Client: A phenylalanine sits on a helix at this site on the CRISPR system Cms protein Csm2, with a tyrosine and an arginine close by. I want to understand what a nanobody needs there.

The target is: MKQRKERLPGKESHQKLSQEDVVKWVREGPNTELIDKVNEFSEDLKRKNLATSQIRQVFTRLKAIEAKGYSKEIRIEFLMLKPHLAYAAGRHPNIKPLKQIIDYGIDEVVQGDEDGEQPRFKNFCKLFEAILAYHRFHGGR

The starting nanobody is: QLQLVESGGGLVQAGGSMRLSCAASRNTFFSPYGWHRQAPGKQRELVAKIFLRNTSYADSVKGRFTISRDNTKNTVYLQMNSLKVEDTAVYYCAADNRTRDSNYWGQGTQVTVSS

The two are predicted to dock like this:
Amino acid sequence: MKQRKERLPGKESHQKLSQEDVVKWVREGPNTELIDKVNEFSEDLKRKNLATSQIRQVFTRLKAIEAKGYSKEIRIEFLMLKPHLAYAAGRHPNIKPLKQIIDYGIDEVVQGDEDGEQPRFKNFCKLFEAILAYHRFHGGR
Amino acid sequence: QLQLVESGGGLVQAGGSMRLSCAASRNTFFSPYGWHRQAPGKQRELVAKIFLRNTSYADSVKGRFTISRDNTKNTVYLQMNSLKVEDTAVYYCAADNRTRDSNYWGQGTQVTVSS
């Protein structure tokens, strides 16, 4: 007779946004499970007192890149989001969870095949927009 | 510039139902929306909010009101059932201004619940 470890199905054990989840979103785009994980992640950012202006500053840089049209020529500007976030995280440790997620996303956009880089960039933009909107939905300031 | 136009308000008897609509002037898929209300002499209060598949309600309306969104029409709805006299207010649609710490607001629509 097997003794089964009693484990309630719980949001916390299966709903944390992971590197694997970010990779899947960037490659394939959002789905219901991934959206729910982003929702929880953004609520946690609000609980850690991340200010919306910190997210919007980085997001504004991303939107400027998007407006130019993503290409190999502007890949360096996109990669520069990483050191910008690192600098901000050095001043404000509550940014570190966001920095980690964004770094995973940036790396996945640029690592894959060239034909898929632009679609992956578009999916990354959707991820960042969802984080910002959910942070605001949860009352983030 | 985003413009919001509410409609569907009016007079209804207690226990009745009413649906409010909020038409947005452009596509705002990544903007959270909310319904707020202000009764005479009271502060404006959040009633319901929606973003993607997530919704939230004030305790006073939970189970009676339903917020929904039709992205093909750029319209947010508030279905109000089992209306009470206490629900009498001007109802305002709000959308998050993603570049500022503020909301876009509509002009409001009056809802009057008679006993």

Consultant: That residue is target Phe137, numbering sequentially along each chain. The nanobody's CDR2 loop covers it and target Tyr134, CDR1 lies along the stretch from Lys126 to Ala133, and CDR3 meets charged target residues including Arg136. Every structure here is a computed prediction, and every outcome is calculated from its interface rather than measured. Each candidate is compared with the baseline, the best design so far.

Client: What does Asn54Trp do in CDR2?

Consultant: It is predicted to be very harmful. Binder Asn54 hydrogen-bonds to target Asn39 and Tyr134 and rests against Tyr134 and Phe137. With tryptophan, no reliable binding arrangement emerges, probably because the large ring system does not fit there.

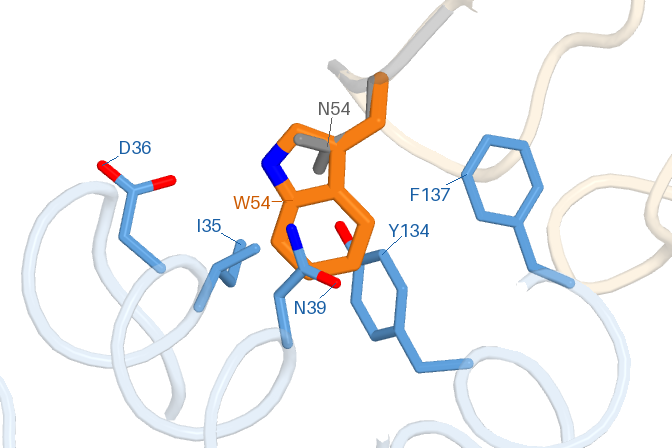
Asn54Trp is laid onto the baseline pose, with the old side chain gray, the new one orange, and target residues including Asn39, Tyr134 and Phe137 blue. Each close-up shows one of several predicted models, with close polar atoms joined by dashes; the text goes by what most predictions agree on, which may be fewer bonds.

Client: And Phe51Ser, in the same loop?

Consultant: That candidate ranks far lower. Binder Phe51 lies against target Ala133, Tyr134 and Phe137, a largely hydrophobic patch. The serine variant cannot be placed with confidence, which suggests that a small polar group is no substitute for the ring covering that surface.

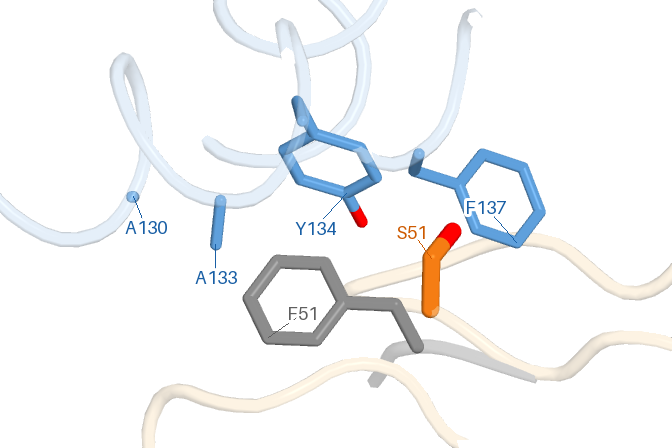
Phe51Ser is overlaid on the baseline pose beside target Ala133, Tyr134 and Phe137.

Client: How about its neighbour, with Ile50Pro?

Consultant: The modelled interaction gets much weaker. Binder Ile50 only grazes target Phe137, yet the variant has no dependable pose. Proline restricts the backbone and removes an amide hydrogen, so it may distort the start of CDR2.

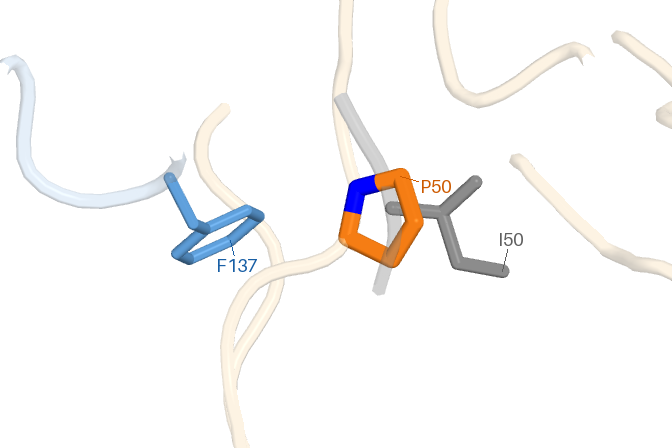
Ile50Pro is superimposed on the baseline pose near target Phe137.

Client: What happens with Arg53Asn?

Consultant: It ranks far below the baseline. Arg53, in CDR2, forms a salt bridge with target Asp36 and leans on Thr32. Asparagine is shorter and neutral, and the variant's placement is uncertain, plausibly because both reach and charge are lost.

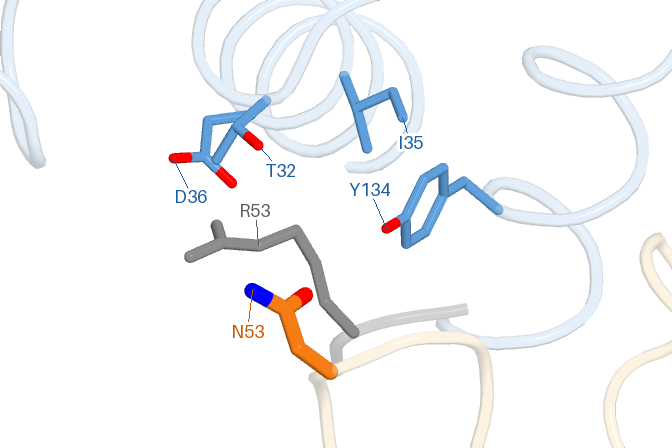
Arg53Asn is shown with target Thr32, Ile35, Asp36 and Tyr134.

Client: Over in CDR1, what about Pro32Phe?

Consultant: This mutation is predicted to be strongly harmful. The binder's compact Pro32 sits against target Ala133, and no convincing complex forms with phenylalanine. The aromatic ring may be too bulky so close to the helix.

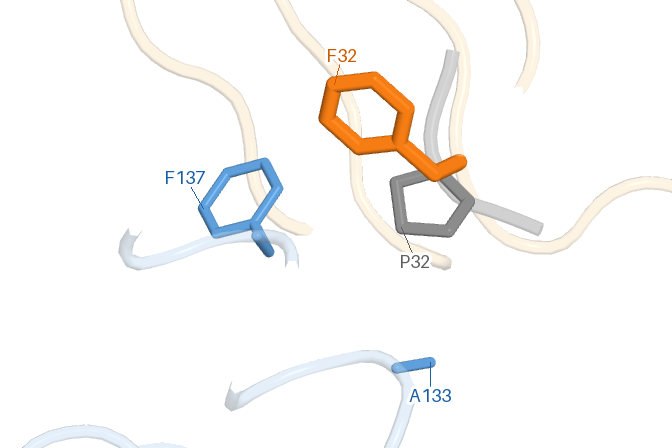
Pro32Phe is laid onto the baseline pose beside target Ala133 and Phe137.

Client: How does Lys49Phe fare?

Consultant: It ranks much lower. Lys49, in CDR2, lies against target Phe137 and donates a hydrogen bond to its backbone. A phenylalanine side chain cannot make that bond, which may be why the variant finds no reliable position.

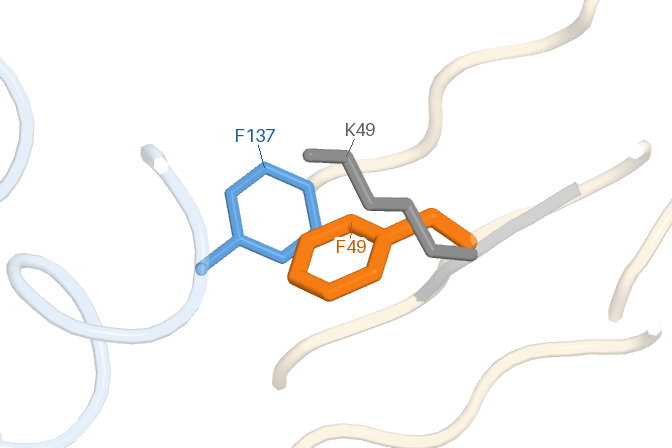
Lys49Phe is overlaid on the baseline pose at target Phe137.

Client: And Thr55Asn?

Consultant: It is predicted to be harmless, but brings no gain, so the baseline stays. Threonine and asparagine alike only brush target Phe137, so this CDR2 side chain seems to contribute little.

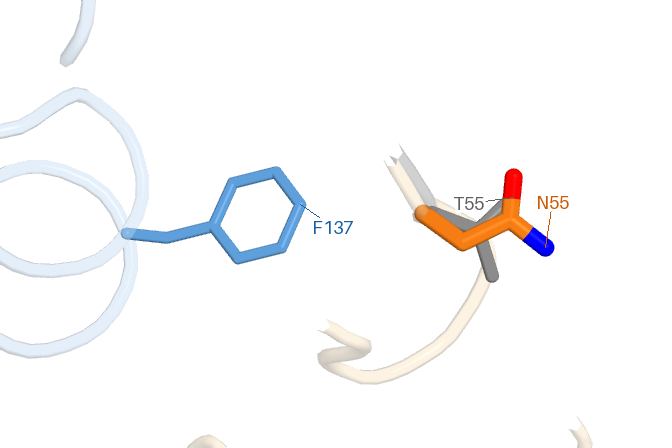
Thr55Asn appears near target Phe137.

Client: What does Ile50Trp do?

Consultant: It ranks about level and is not kept. Tryptophan, like isoleucine, makes only glancing contact with target Phe137. Since binder position 50 accepts this much bulk, the trouble with proline looks more like a backbone effect.

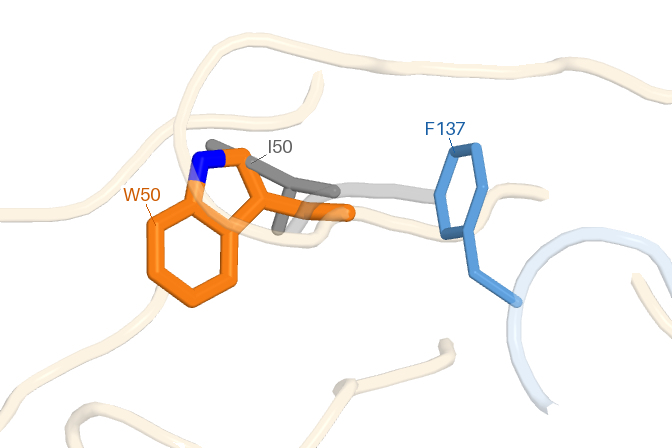
Ile50Trp is drawn with target Phe137.

Client: What about Pro32Ile?

Consultant: The modelled interaction gets stronger, and this candidate becomes the baseline. Where proline meets target Ala133, isoleucine settles against Arg136 and Phe137. Its branched hydrocarbon probably suits the ring and the arginine's aliphatic stem, without phenylalanine's bulk. The gain comes even though binder Asp101 loses its salt bridge to target Arg136.

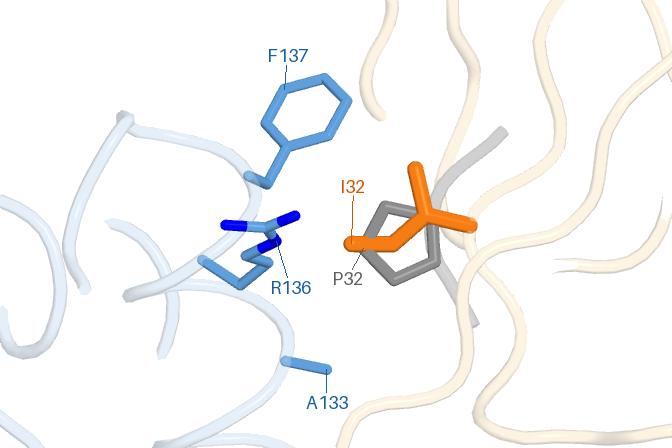
Pro32Ile is shown among target Ala133, Arg136 and Phe137.

Client: With Ile32 in place, how does Lys49Leu do?

Consultant: It is predicted to be very harmful. Lysine's contact with target Phe137, including the backbone hydrogen bond, gives way to a complex with no trustworthy pose. Both an aromatic and an aliphatic replacement fare badly, which points to lysine's charged, hydrogen-bonding tip as the important feature.

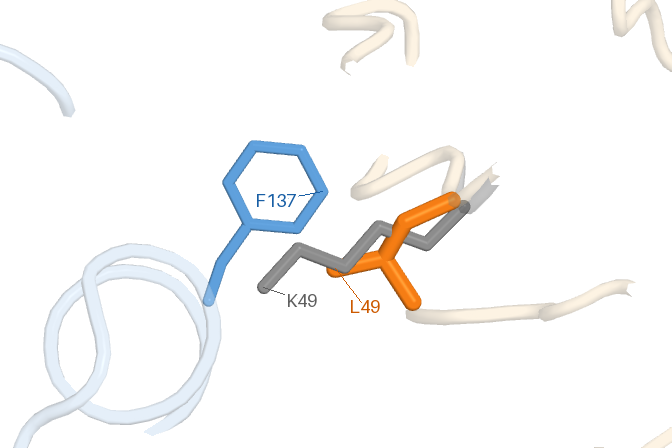
Lys49Leu is superimposed on the baseline pose next to target Phe137.

Client: And Asn54Ala?

Consultant: That ranks higher and joins Ile32 in the baseline. Alanine gives up the hydrogen bonds to target Asn39 and Tyr134, along with the packing against Tyr134, but still touches Phe137. Binder Arg53 also gains packing against target Asp36. Taken with the tryptophan result, this suggests that small size matters more here than those hydrogen bonds, perhaps by letting the loop settle.

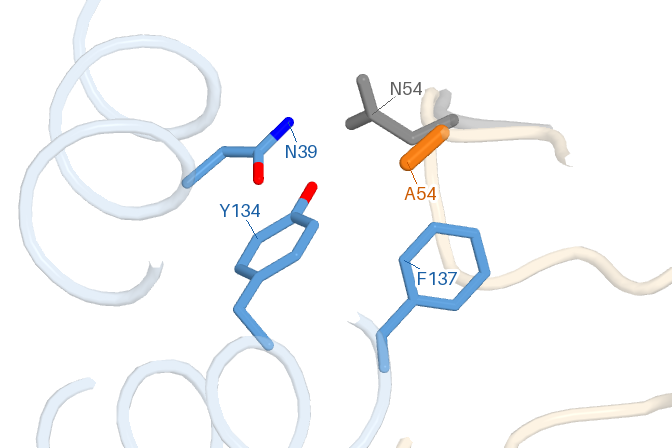
Asn54Ala appears with target Asn39, Tyr134 and Phe137.

Client: In CDR3, what comes of Asp96Arg?

Consultant: The modelled interaction becomes far weaker. In the baseline, binder Asp96 forms a salt bridge with target Arg136. Reversing the charge would turn attraction into repulsion, a likely reason the variant cannot be positioned reliably.

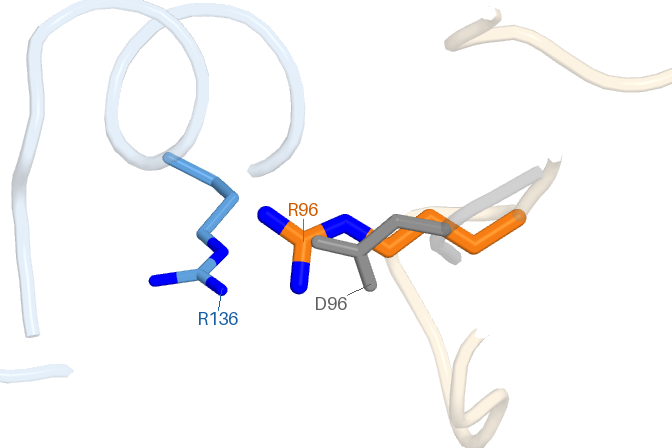
Asp96Arg is laid onto the baseline pose by target Arg136.

Client: How about Arg98Pro, also in CDR3?

Consultant: It is predicted to be helpful and is carried forward. Binder Arg98 pairs with target Glu129 in the starting design, but in the current baseline it lies against Arg136, positive beside positive. Proline nestles against target Ala133 and Arg136 with no charge. Elsewhere, binder Arg100 no longer sits close to the like-charged target Lys63, and binder Thr99 loses contact with target Leu132. Reduced repulsion is a plausible explanation, and a stiffer loop may help too.

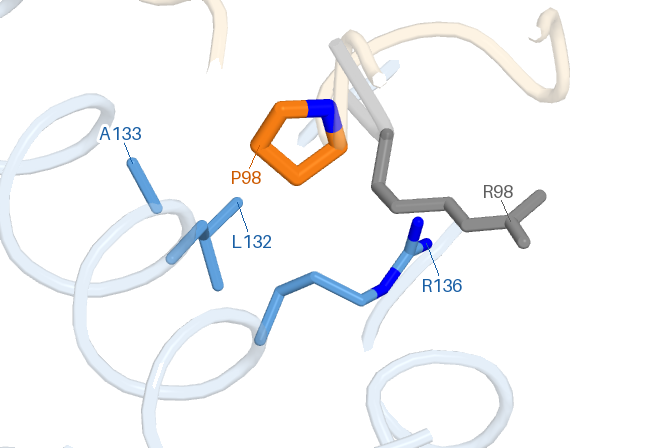
Arg98Pro is drawn beside target Leu132, Ala133 and Arg136.

Client: What does Phe30Leu do in CDR1?

Consultant: It ranks lower, so phenylalanine stays. Binder Phe30 spans target Lys126, Glu129 and Ala130, whereas leucine reaches only Glu129. Leucine is still hydrophobic, but apparently lacks the breadth to cover this stretch of helix.

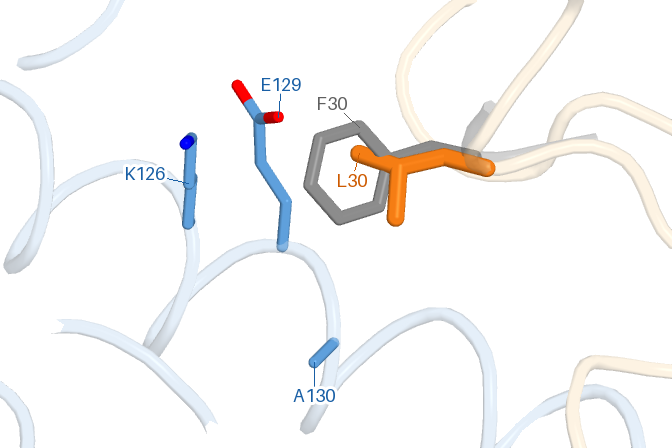
Phe30Leu is shown with target Lys126, Glu129 and Ala130.

Client: And Ser56Tyr, in CDR2?

Consultant: The modelled interaction is essentially unchanged, and the baseline keeps serine. Binder Ser56 rests against target Phe137, while tyrosine only skims it. The added ring seems to find nothing useful to stack on.

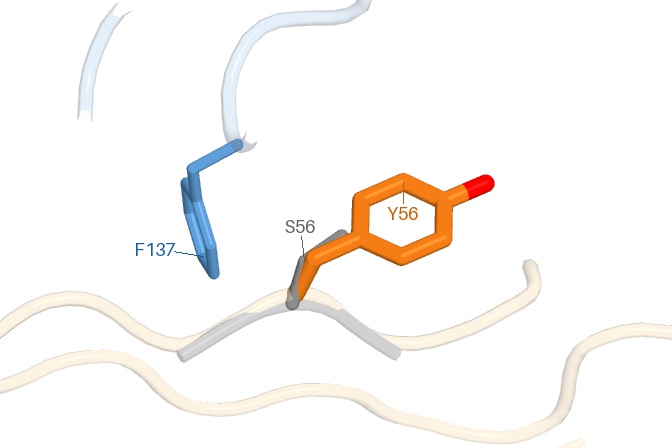
Ser56Tyr appears alongside target Phe137.

Client: What about Ile32Phe?

Consultant: That candidate ranks far lower and is dropped. Phenylalanine touches target Arg136 and Phe137 just as isoleucine does, so the contacts do not explain the loss. It does agree with Pro32Phe, suggesting that the ring has the wrong size or shape for this CDR1 position.

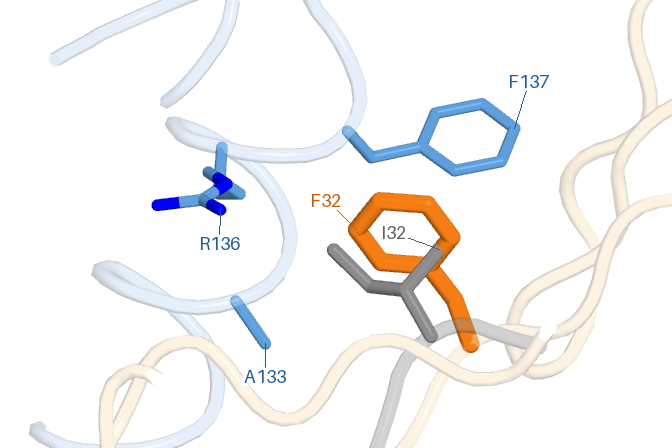
Ile32Phe is drawn among target Ala133, Arg136 and Phe137.

Client: Which design comes out best overall?

Consultant: The one carrying Pro32Ile/Asn54Ala/Arg98Pro. It ranks far higher than the start, although confidence in its predicted interface is moderate and whether it really binds is unknown.

Its sequence is: QLQLVESGGGLVQAGGSMRLSCAASRNTFFSIYGWHRQAPGKQRELVAKIFLRATSYADSVKGRFTISRDNTKNTVYLQMNSLKVEDTAVYYCAADNPTRDSNYWGQGTQVTVSS

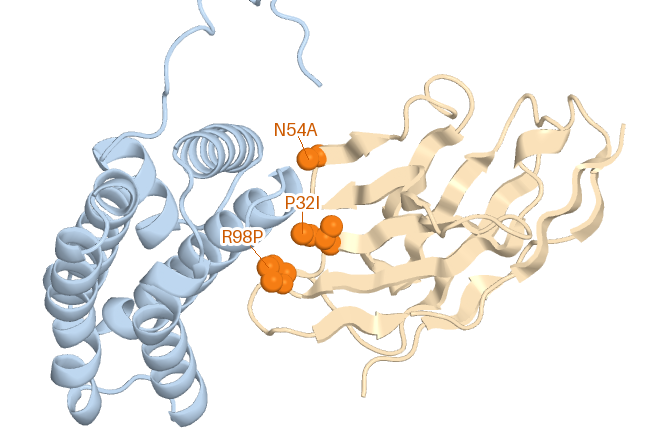
The whole final complex shows the target in pale blue and the binder in pale orange, with the Pro32Ile/Asn54Ala/Arg98Pro side chains as orange spheres.

Client: So what does this target want from a binder?

Consultant: The predictions favor close, well-fitted cover of target Ala133, Tyr134 and Phe137. On the binder, that means an aromatic ring at 51, a branched aliphatic side chain at 32 and a small residue at 54, with the broad ring of Phe30 extending the cover along the helix.

Around that core, they favor particular polar partners: binder Lys49 for the backbone of target Phe137, binder Arg53 for target Asp36, and binder Asp96 for target Arg136. At binder position 98, also beside Arg136, compact, neutral proline is preferred to arginine.

They argue against bulky rings at binder positions 32 and 54, proline at 50, hydrophobic replacements at 49, smaller side chains at 30, 51 and 53, and positive charge facing target Arg136. Tryptophan at 50, asparagine at 55 and tyrosine at 56 are tolerated, but offer no predicted gain.